# An antibody Fv against a bacterial nucleotidyltransferase domain protein

The starting design was an antibody Fv set against a bacterial polymerase beta nucleotidyltransferase domain-containing protein, with both chains in contact. All structures and outcomes described here came from model predictions, not from experiments.

Target: MPKNGATAFGLSDDTWLQIRQTLAQYPQIEQAILYGSRAKGNYKPGSDIDLTLKGAQLDMGLLGDIEQSLDDLLLPYEIDLSLYAQLNHAELTDHIDRVGQVIYQR

Starting design: VH: EVQLVQSGAEVKKPGESLKISCKGSGYNFTKYLLGWVRQMPGKGLEWMGDIDPYDSDIYYSEKFKVQVTISADKSISTAYLQWSSLKASDTAMYYCARRLRLNSGGDDYWGQGTLVTVSS VL: DIVMTQTPLSLSVTPGQPASISCRSSQSFEFILLYHNIHWYLQKPGQSPQLLIYEYSKRAEGVPDRFSGSGSGTDFTLKISRVEAEDVGVYYCMQKFAARITFGQGTKVEIK

This is the structural model for those sequences.
């Protein structure tokens, strides 16, 4: 088995694969965008995984389902999940637009 | 018509301080990062660092983080590159460039360059 | 830090002939679409750099279609299908990752 030495934004390839495979179960997700300290490169080992989702057919019910599916992975990280279109905070959407990294695209 | 206009050429002696500028116009200055790139005579491009003018976060190259200070004044849409004590090896062309995004996208607009000459 | 290695470092081309420039990254992150973080610039003699190709394969505005980019994994290529006199200059690949930026060494293209 490959060693978990290769990382992107402080997460192993296996962790990214699990996250991406979970998101792929939801055809309503058009993009998932990493932001926050991991996207900036100034994260700590236990830093949250800050993700926001884009998709015209996403709603808060689906968000809850997706959150549960990610929680079921039992990863040793907090995943902060949101809908980009529902963010009502210009500073946050500007931050995501400047520093975000697309990590999943349908 | 996006423009990045840099301050003029400088001739300095070792040990002197210097602050050069890059003024952005034709776009919302705080929506994009701005980066500094060094090109030594006859050499390639070297990234020095980026600034996010919205929150003043600065992303330095390890090579340059103790050699220069990057800053911005968003009220006048201007970024700065600054030395406290110039060395002859700082002789170079310095470019600013607009960063579309931190981790993706290209650098679509570049300043005209500021030639800094440091001679003993 | 990621190292971007360009080959060749210098290229002399007969006008009208094709040219190809390679750029190799020391690290691959295909699983998160990292190749979207690869860009190409041209610096013509006496000028500032200008964006030529962004996100490894997309031409910047105003760039002729004789320029194309491709690649995957760690290996990326810029091709010029028919080199013209105005194409002389130094070509740089560039990679962004985790707020870090690395340029290749540059490839000088001349007409012979």
């Amino acid at each position: 088995m490959p060693k978990n030495g290769a990382t992107a934004f402080g997460l192993s390839d296996d962790t990214w694969l699990q996250i991406r495979q979970t998101l792929a179960q939801y055809p309503q997700i058009e993009q998932a965008i990493l932001y926050g300290s991991r996207a900036k490169g100034n994260y700590k080992p236990g830093s949250d995984i800050d993700l926001t989702l884009k998709g015209a057919q996403l709603d808060m019910g689906l968000l809850g389902d997706i959150e549960q599916s990610l929680d079921d992975l039992l990863l040793p990280y907090e995943i902060d999940l949101s809908l980009y279109a529902q963010l009502n905070h210009a500073e946050l959407t500007d931050h995501i637009d400047r520093v975000g990294q697309v990590i999943y695209q349908r | 018509e996006v423009q990045l206009v840099q301050s003029g050429a400088e001739v300095k002696k070792p040990g002197e301080s210097l602050k050069i500028s890059c003024k952005g116009s034709g776009y919302n200055f705080t929506k994009y990062l701005l980066g500094w790139v060094r090109q030594m005579p006859g050499k390639g491009l070297e990234w020095m660092g980026d600034i996010d003018p919205y929150d003043s976060d600065i992303y330095y190259s390890e090579k340059f983080k103790v050699q220069v200070t990057i800053s911005a004044d968003k009220s006048i849409s201007t970024a700065y590159l600054q030395w406290s004590s110039l060395k002859a090896s700082d002789t170079a062309m310095y470019y600013c460039a607009r960063r579309l995004r931190l981790n993706s996208g290209g650098d679509d607009y570049w300043g005209q360059g500021t030639l800094v000459t440091v001679s003993s | 830090d990621i190292v971007m290695t360009q080959t060749p470092l210098s290229l002399s081309v007969t006008p009208g002939q094709p040219a190809s420039i390679s750029c190799r990254s020391s690290q691959s992150f295909e699983f998160i679409l990292l190749y979207h973080n690869i860009h190409w610039y041209l610096q013509k003699p006496g000028q500032s750099p200008q964006l030529l190709i962004y996100e490894y394969s997309k031409r910047a505005e105003g760039v002729p279609d004789r320029f194309s980019g491709s690649g995957s994994g760690t290996d990326f290529t810029l091709k010029i299908s028919r080199v013209e006199a105005e194409d002389v200059g130094v070509y740089y690949c560039m990679q962004k990752f985790a707020a870090r930026i690395t340029f290749g060494q540059g490839t000088k293209v001349e007409i012979k």

Numbering is sequential along each chain. Binder residues are labelled heavy or light, and all others are the target's.

Heavy Leu33, Asp52 and Tyr54 surrounded the helical residue Arg98, while heavy Asp55 and Asp57 formed salt bridges with Lys40, and heavy Lys31 with Asp94. The light chain covered the loop residues Ala8 and Phe9 and reached the strand bearing Gln101 and Gln105. Each step applied swaps to the best design so far, called the working design, and was judged against it.

## CDR-H2 and CDR-L1

Step 1 combined heavy Asp55→Ile and Asp57→Asn, both at Lys40, with light Ile32→Met, where isoleucine lay against Ala8, Phe9 and Trp16. Predicted affinity decreased sharply. The complex could not be modelled reliably; removing both charges facing Lys40 was a plausible cause, though not isolated.

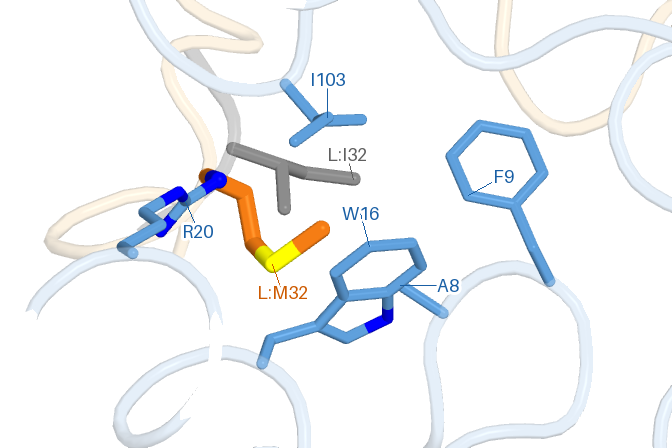
Light Ile32→Met near target Ala8, Phe9 and Trp16, with the old side chain gray, the new one orange and target residues blue. The close-ups each come from a single predicted structure, whose polar contacts are dashed; the text counts only contacts that most of the models share.

Step 2 paired light Ile32→Val, at the same nonpolar patch, with light Asn37→Ser, replacing a hydrogen-bond partner of Gln101. Predicted affinity was essentially unchanged, and the starting design was retained. The valine only grazed Gln105 and the serine had no stable partner, but new packing of light Leu33 on Ile103 and light His36 on Gln105 may have compensated.

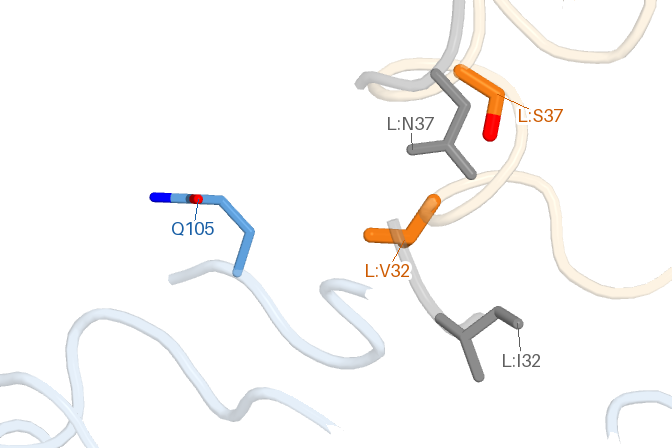
Light Ile32→Val and Asn37→Ser with target Gln105, the old binder overlaid on the new pose.

Step 3 introduced heavy Tyr54→Phe, heavy Asn103→Asp and light Leu34→Ala. The tyrosine had touched Glu91 and Arg98, the asparagine Gln101, and the leucine nothing consistently. This variant greatly outperformed the start in silico and became the working design. The phenylalanine kept both ring contacts, while the other new residues made no lasting contact. The pose shifted, bringing heavy Thr30 and Leu100 onto Arg98 and parting heavy Lys31 from Asp94. That repositioning may have helped, but no single swap could be credited.

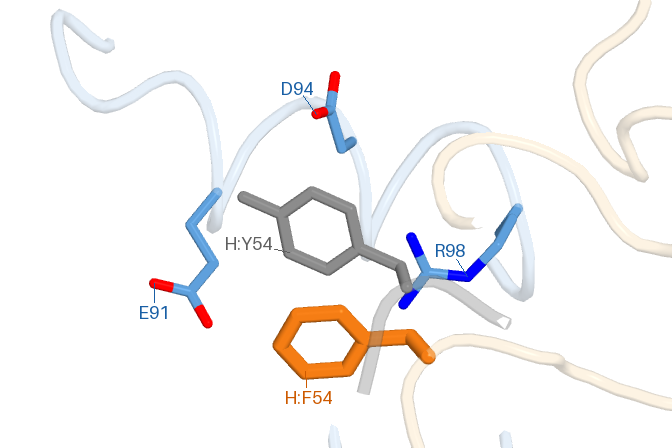
Heavy Tyr54→Phe beside target Glu91, Asp94 and Arg98.

## The heavy chain around target Arg98

In step 4, heavy Asp52→Leu and Asp55→Pro replaced salt-bridge partners of Arg98 and Lys40, respectively. The pair underperformed by a wide margin in silico. In an altered pose, the leucine still lay against Arg98 and the proline merely brushed Glu91. Lost charge pairing probably contributed, and proline may also have distorted the loop.

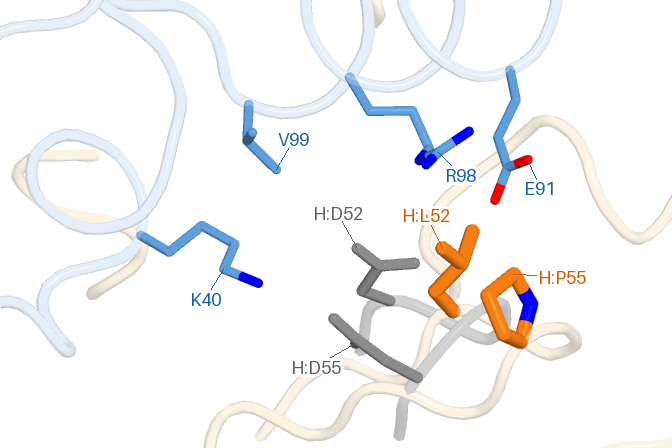
Heavy Asp52→Leu and Asp55→Pro with target Lys40, Glu91 and Arg98.

Step 5 made only heavy Leu33→Asp, where leucine rested on Arg98. Predicted affinity decreased. The aspartate scarcely reached Arg98 or Val99, and heavy Asp52 lost its packing against Arg98, suggesting that another charge could not replace nonpolar bulk here.

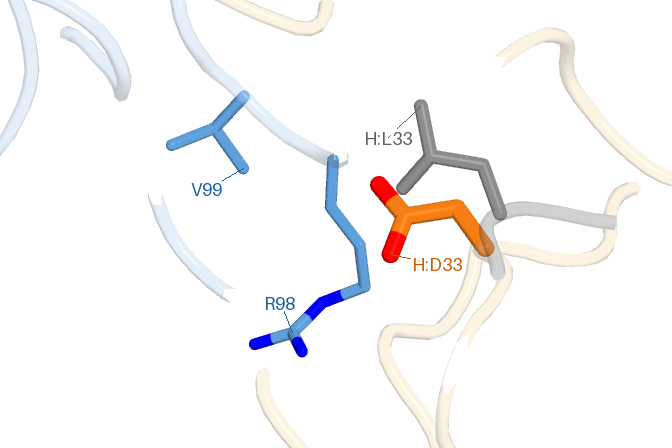
Heavy Leu33→Asp beside target Arg98 and Val99.

Heavy Asp52→Arg, in step 6, reversed the charge of a residue salt-bridged to Arg98. A steep decrease in predicted affinity followed. No dependable pose emerged, but repulsion between the two arginines was a reasonable inference.

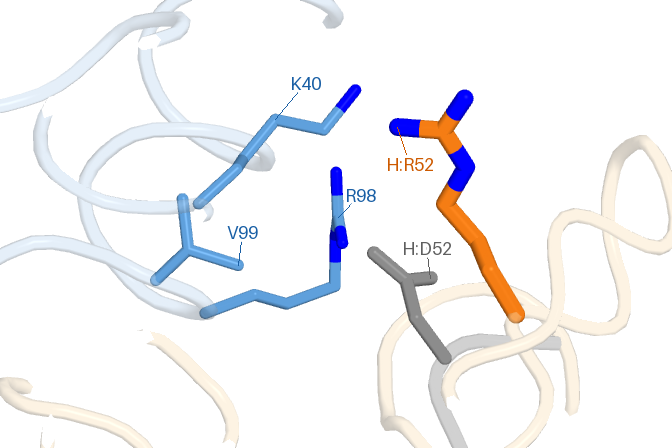
Heavy Asp52→Arg near target Lys40, Arg98 and Val99.

Step 7 joined heavy Leu33→Trp, heavy Arg101→Asn and light Glu30→Ile. The leucine had touched Arg98, and the glutamate had no regular partner. The arginine had lain along Arg98 and Val99, hydrogen-bonding to the backbone there and at Ala39 and Asp97. The variant underperformed severely in silico. Although the tryptophan contacted Arg98 and Val99, the asparagine lost the bonds to Ala39 and Asp97, one possible contributor to the decline.

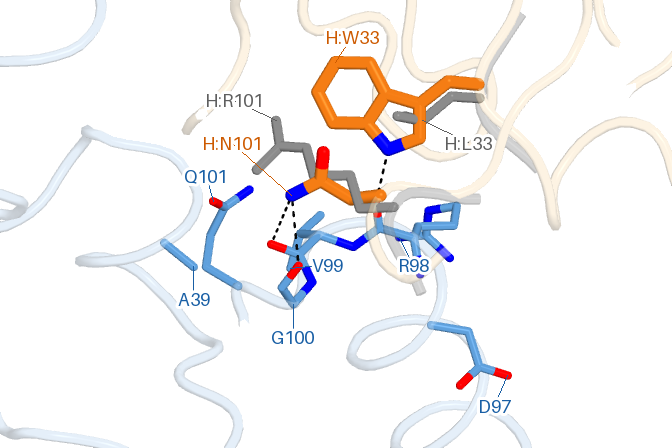
Heavy Arg101→Asn and Leu33→Trp with target Ala39, Asp97, Arg98 and Val99.

Step 8 coupled heavy Phe54→Leu, at Glu91 and Arg98, with heavy Leu102→Asn, where leucine nestled among Ile33, Ile96, Asp97 and Gly100 of the target. Predicted affinity decreased. Heavy Leu54 retained only Arg98, and the asparagine exchanged contact with the isoleucines for hydrogen bonds to backbone. Such bonds may not have repaid the loss of hydrophobic burial.

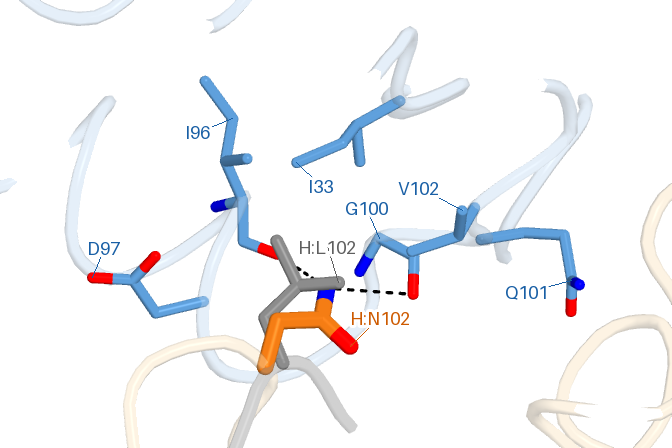
Heavy Leu102→Asn among target Ile33, Ile96, Asp97 and Gly100.

Step 9 tested heavy Arg101→Thr alone, shortening the side chain that reached the backbone of Ala39 and Val99. It underperformed the working design in silico. Threonine preserved the main-chain bonds to Asp97 and Arg98 but lost the bonds to Ala39 and Val99, which pointed to a need for a long hydrogen-bond donor.

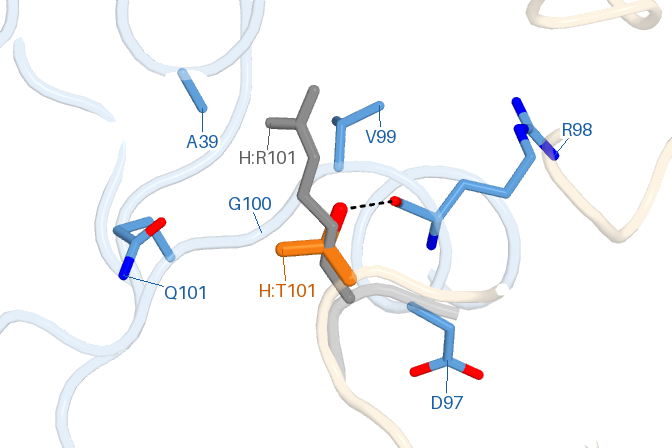
Heavy Arg101→Thr with target Ala39, Asp97, Arg98 and Val99.

## The light-chain loops

Step 10, still built on the design from step 3, made light Phe29→Tyr and Leu33→Ile. The phenylalanine had no persistent contact, whereas the leucine lay on Ile103. Predicted affinity increased, and both swaps were kept. In this model the tyrosine found no stable partner and the isoleucine only skimmed Arg20, Val102 and Gln105, so local contacts did not explain the gain. Elsewhere, heavy Lys31 and Arg101 formed salt bridges with Asp94, while heavy Asp55 released Lys40.

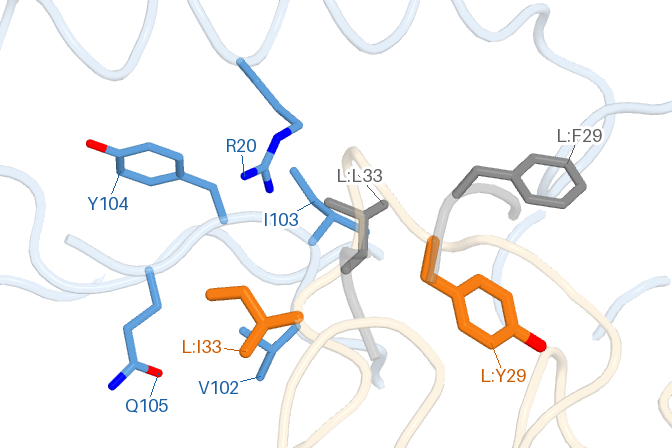
Light Leu33→Ile and Phe29→Tyr with target Arg20, Val102, Ile103 and Gln105.

In step 11, light Ala99→Met lengthened a side chain touching Lys40. The variant outperformed the working design in silico and replaced it. Methionine reached both Lys40 and Val99, and heavy Asp55 regained its salt bridge. The flexible, nonpolar side chain probably filled space that alanine had left open.

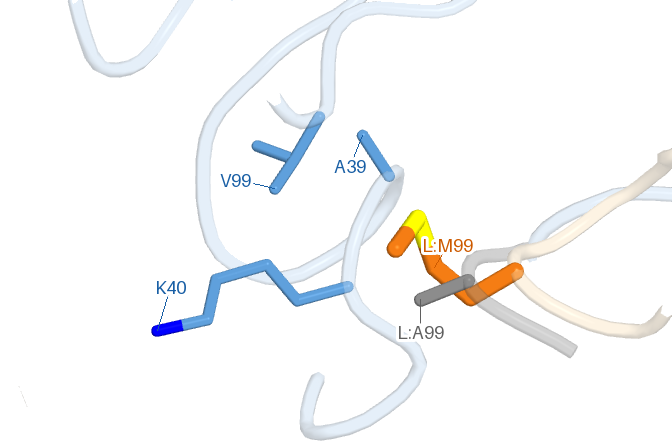
Light Ala99→Met beside target Ala39, Lys40 and Val99.

## The target's helical face

Step 12 made heavy Leu33→Glu, where leucine now sat against Val99. Predicted affinity decreased. Glutamate made only marginal contact with that valine; as with aspartate, an acid seemed poorly suited to this partly nonpolar surface.

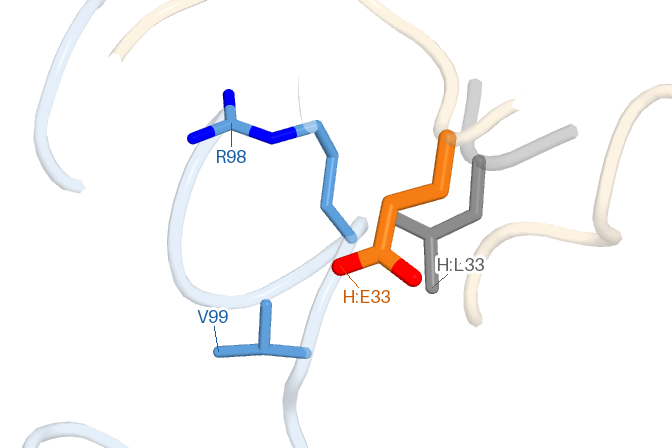
Heavy Leu33→Glu beside target Arg98 and Val99.

Step 13 combined heavy Asp55→Tyr, heavy Asp103→Gly and light Lys96→Gly. The first aspartate had paired with Lys40, the second sat against the like-charged Asp97, and the lysine grazed Arg98 and Gln101. Together the swaps underperformed in silico. The tyrosine engaged Glu91 and His95, the glycines made little contact, and light Met99 left Lys40. A looser hold on Lys40, or added loop flexibility, may have outweighed any relief of repulsion.

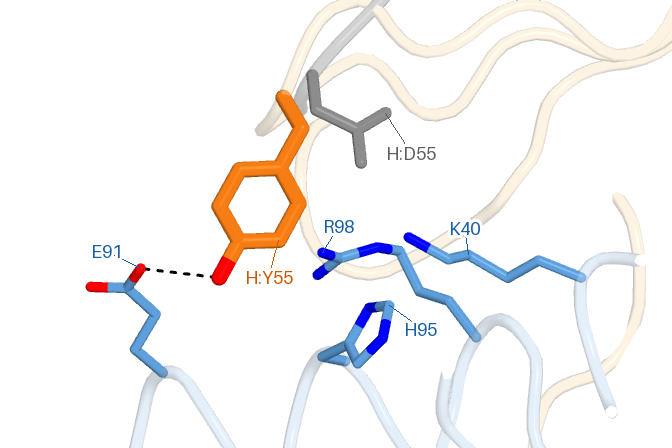
Heavy Asp55→Tyr with target Lys40, Glu91 and His95.

Step 14 comprised heavy Asp57→Glu, heavy Arg101→Gly and light Ile101→Pro. The aspartate had paired with Lys40 and the arginine with Asp94 and Asp97, while the isoleucine lacked a steady partner. The result was a decrease in predicted affinity. Glutamate kept Lys40 and hydrogen-bonded to Asn42, but glycine hardly met Asp97 and proline added no contact. Heavy Lys31 and Asp55 also lost their salt bridges, so a thinner charge network was the likely cost.

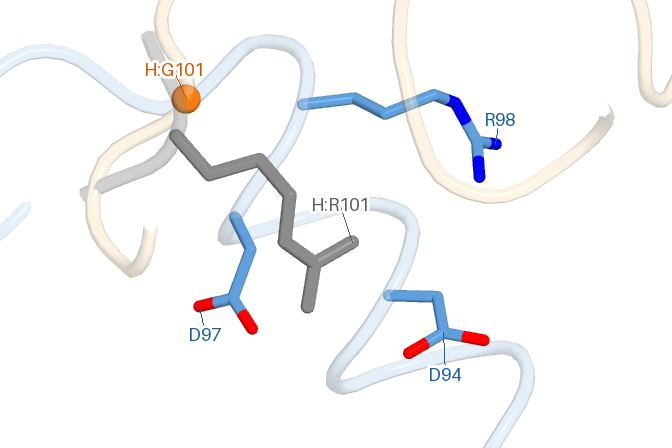
Heavy Arg101→Gly beside target Asp94, Asp97 and Arg98.

Step 15 paired heavy Arg101→Leu, at the same acidic patch, with light Lys96→Val, at the fringe of Arg98 and Gln101. This variant underperformed in silico. Leucine lay against Arg98 and Val99 and made main-chain hydrogen bonds, whereas valine found no lasting partner. Packing apparently could not substitute for arginine's polar interactions, although the swaps were not separated.

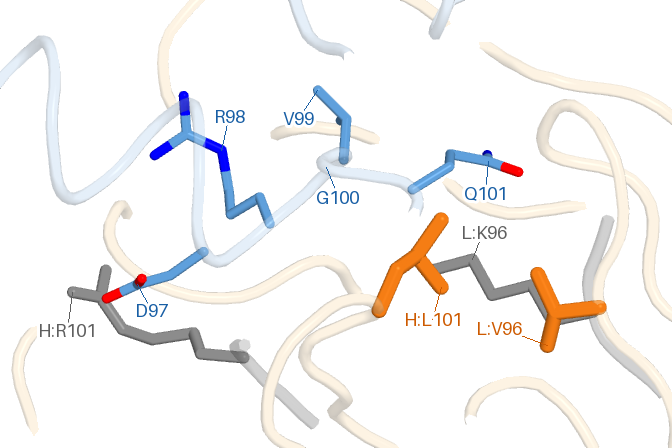
Heavy Arg101→Leu and light Lys96→Val with target Asp97, Arg98, Val99 and Gln101, the old binder overlaid on the new pose.

## The interface as a whole

The best design was that of step 11, which far outperformed the start in silico and had a confidently predicted interface. It carried heavy Tyr54→Phe and Asn103→Asp, with light Phe29→Tyr, Leu33→Ile, Leu34→Ala and Ala99→Met.

Final design: VH: EVQLVQSGAEVKKPGESLKISCKGSGYNFTKYLLGWVRQMPGKGLEWMGDIDPFDSDIYYSEKFKVQVTISADKSISTAYLQWSSLKASDTAMYYCARRLRLDSGGDDYWGQGTLVTVSS VL: DIVMTQTPLSLSVTPGQPASISCRSSQSYEFIIAYHNIHWYLQKPGQSPQLLIYEYSKRAEGVPDRFSGSGSGTDFTLKISRVEAEDVGVYYCMQKFAMRITFGQGTKVEIK

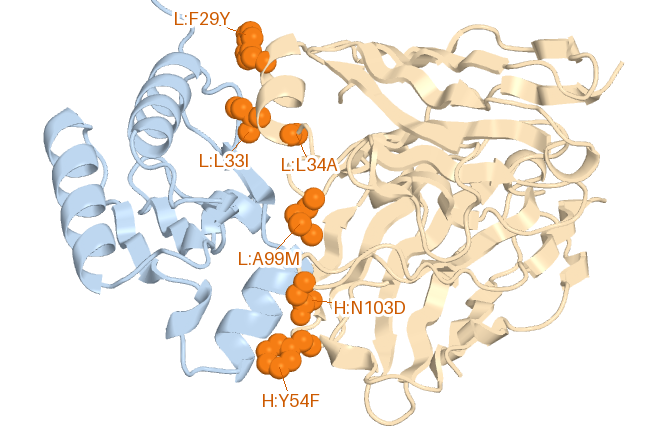
The final complex, with the target pale blue, the binder pale orange and side chains differing from the start as orange spheres.

The predictions favored complementary charges on the helical face: an acid at heavy 52 for Arg98, arginine at heavy 101 for Asp94 and Asp97, and, on evidence from combined swaps, acids at heavy 55 and 57 for Lys40. Around Val99 they favored nonpolar side chains, namely leucine at heavy 33 and methionine at light 99. Support for an aromatic ring at heavy 54 and leucine at heavy 102 was less direct. Light Phe97 and Ala98 on Phe9, and light His36 and Asn37 on the strand, completed the modelled interface without being tested singly. The predictions argued against a positive charge at heavy 52, acids at heavy 33 and shorter, uncharged residues at heavy 101.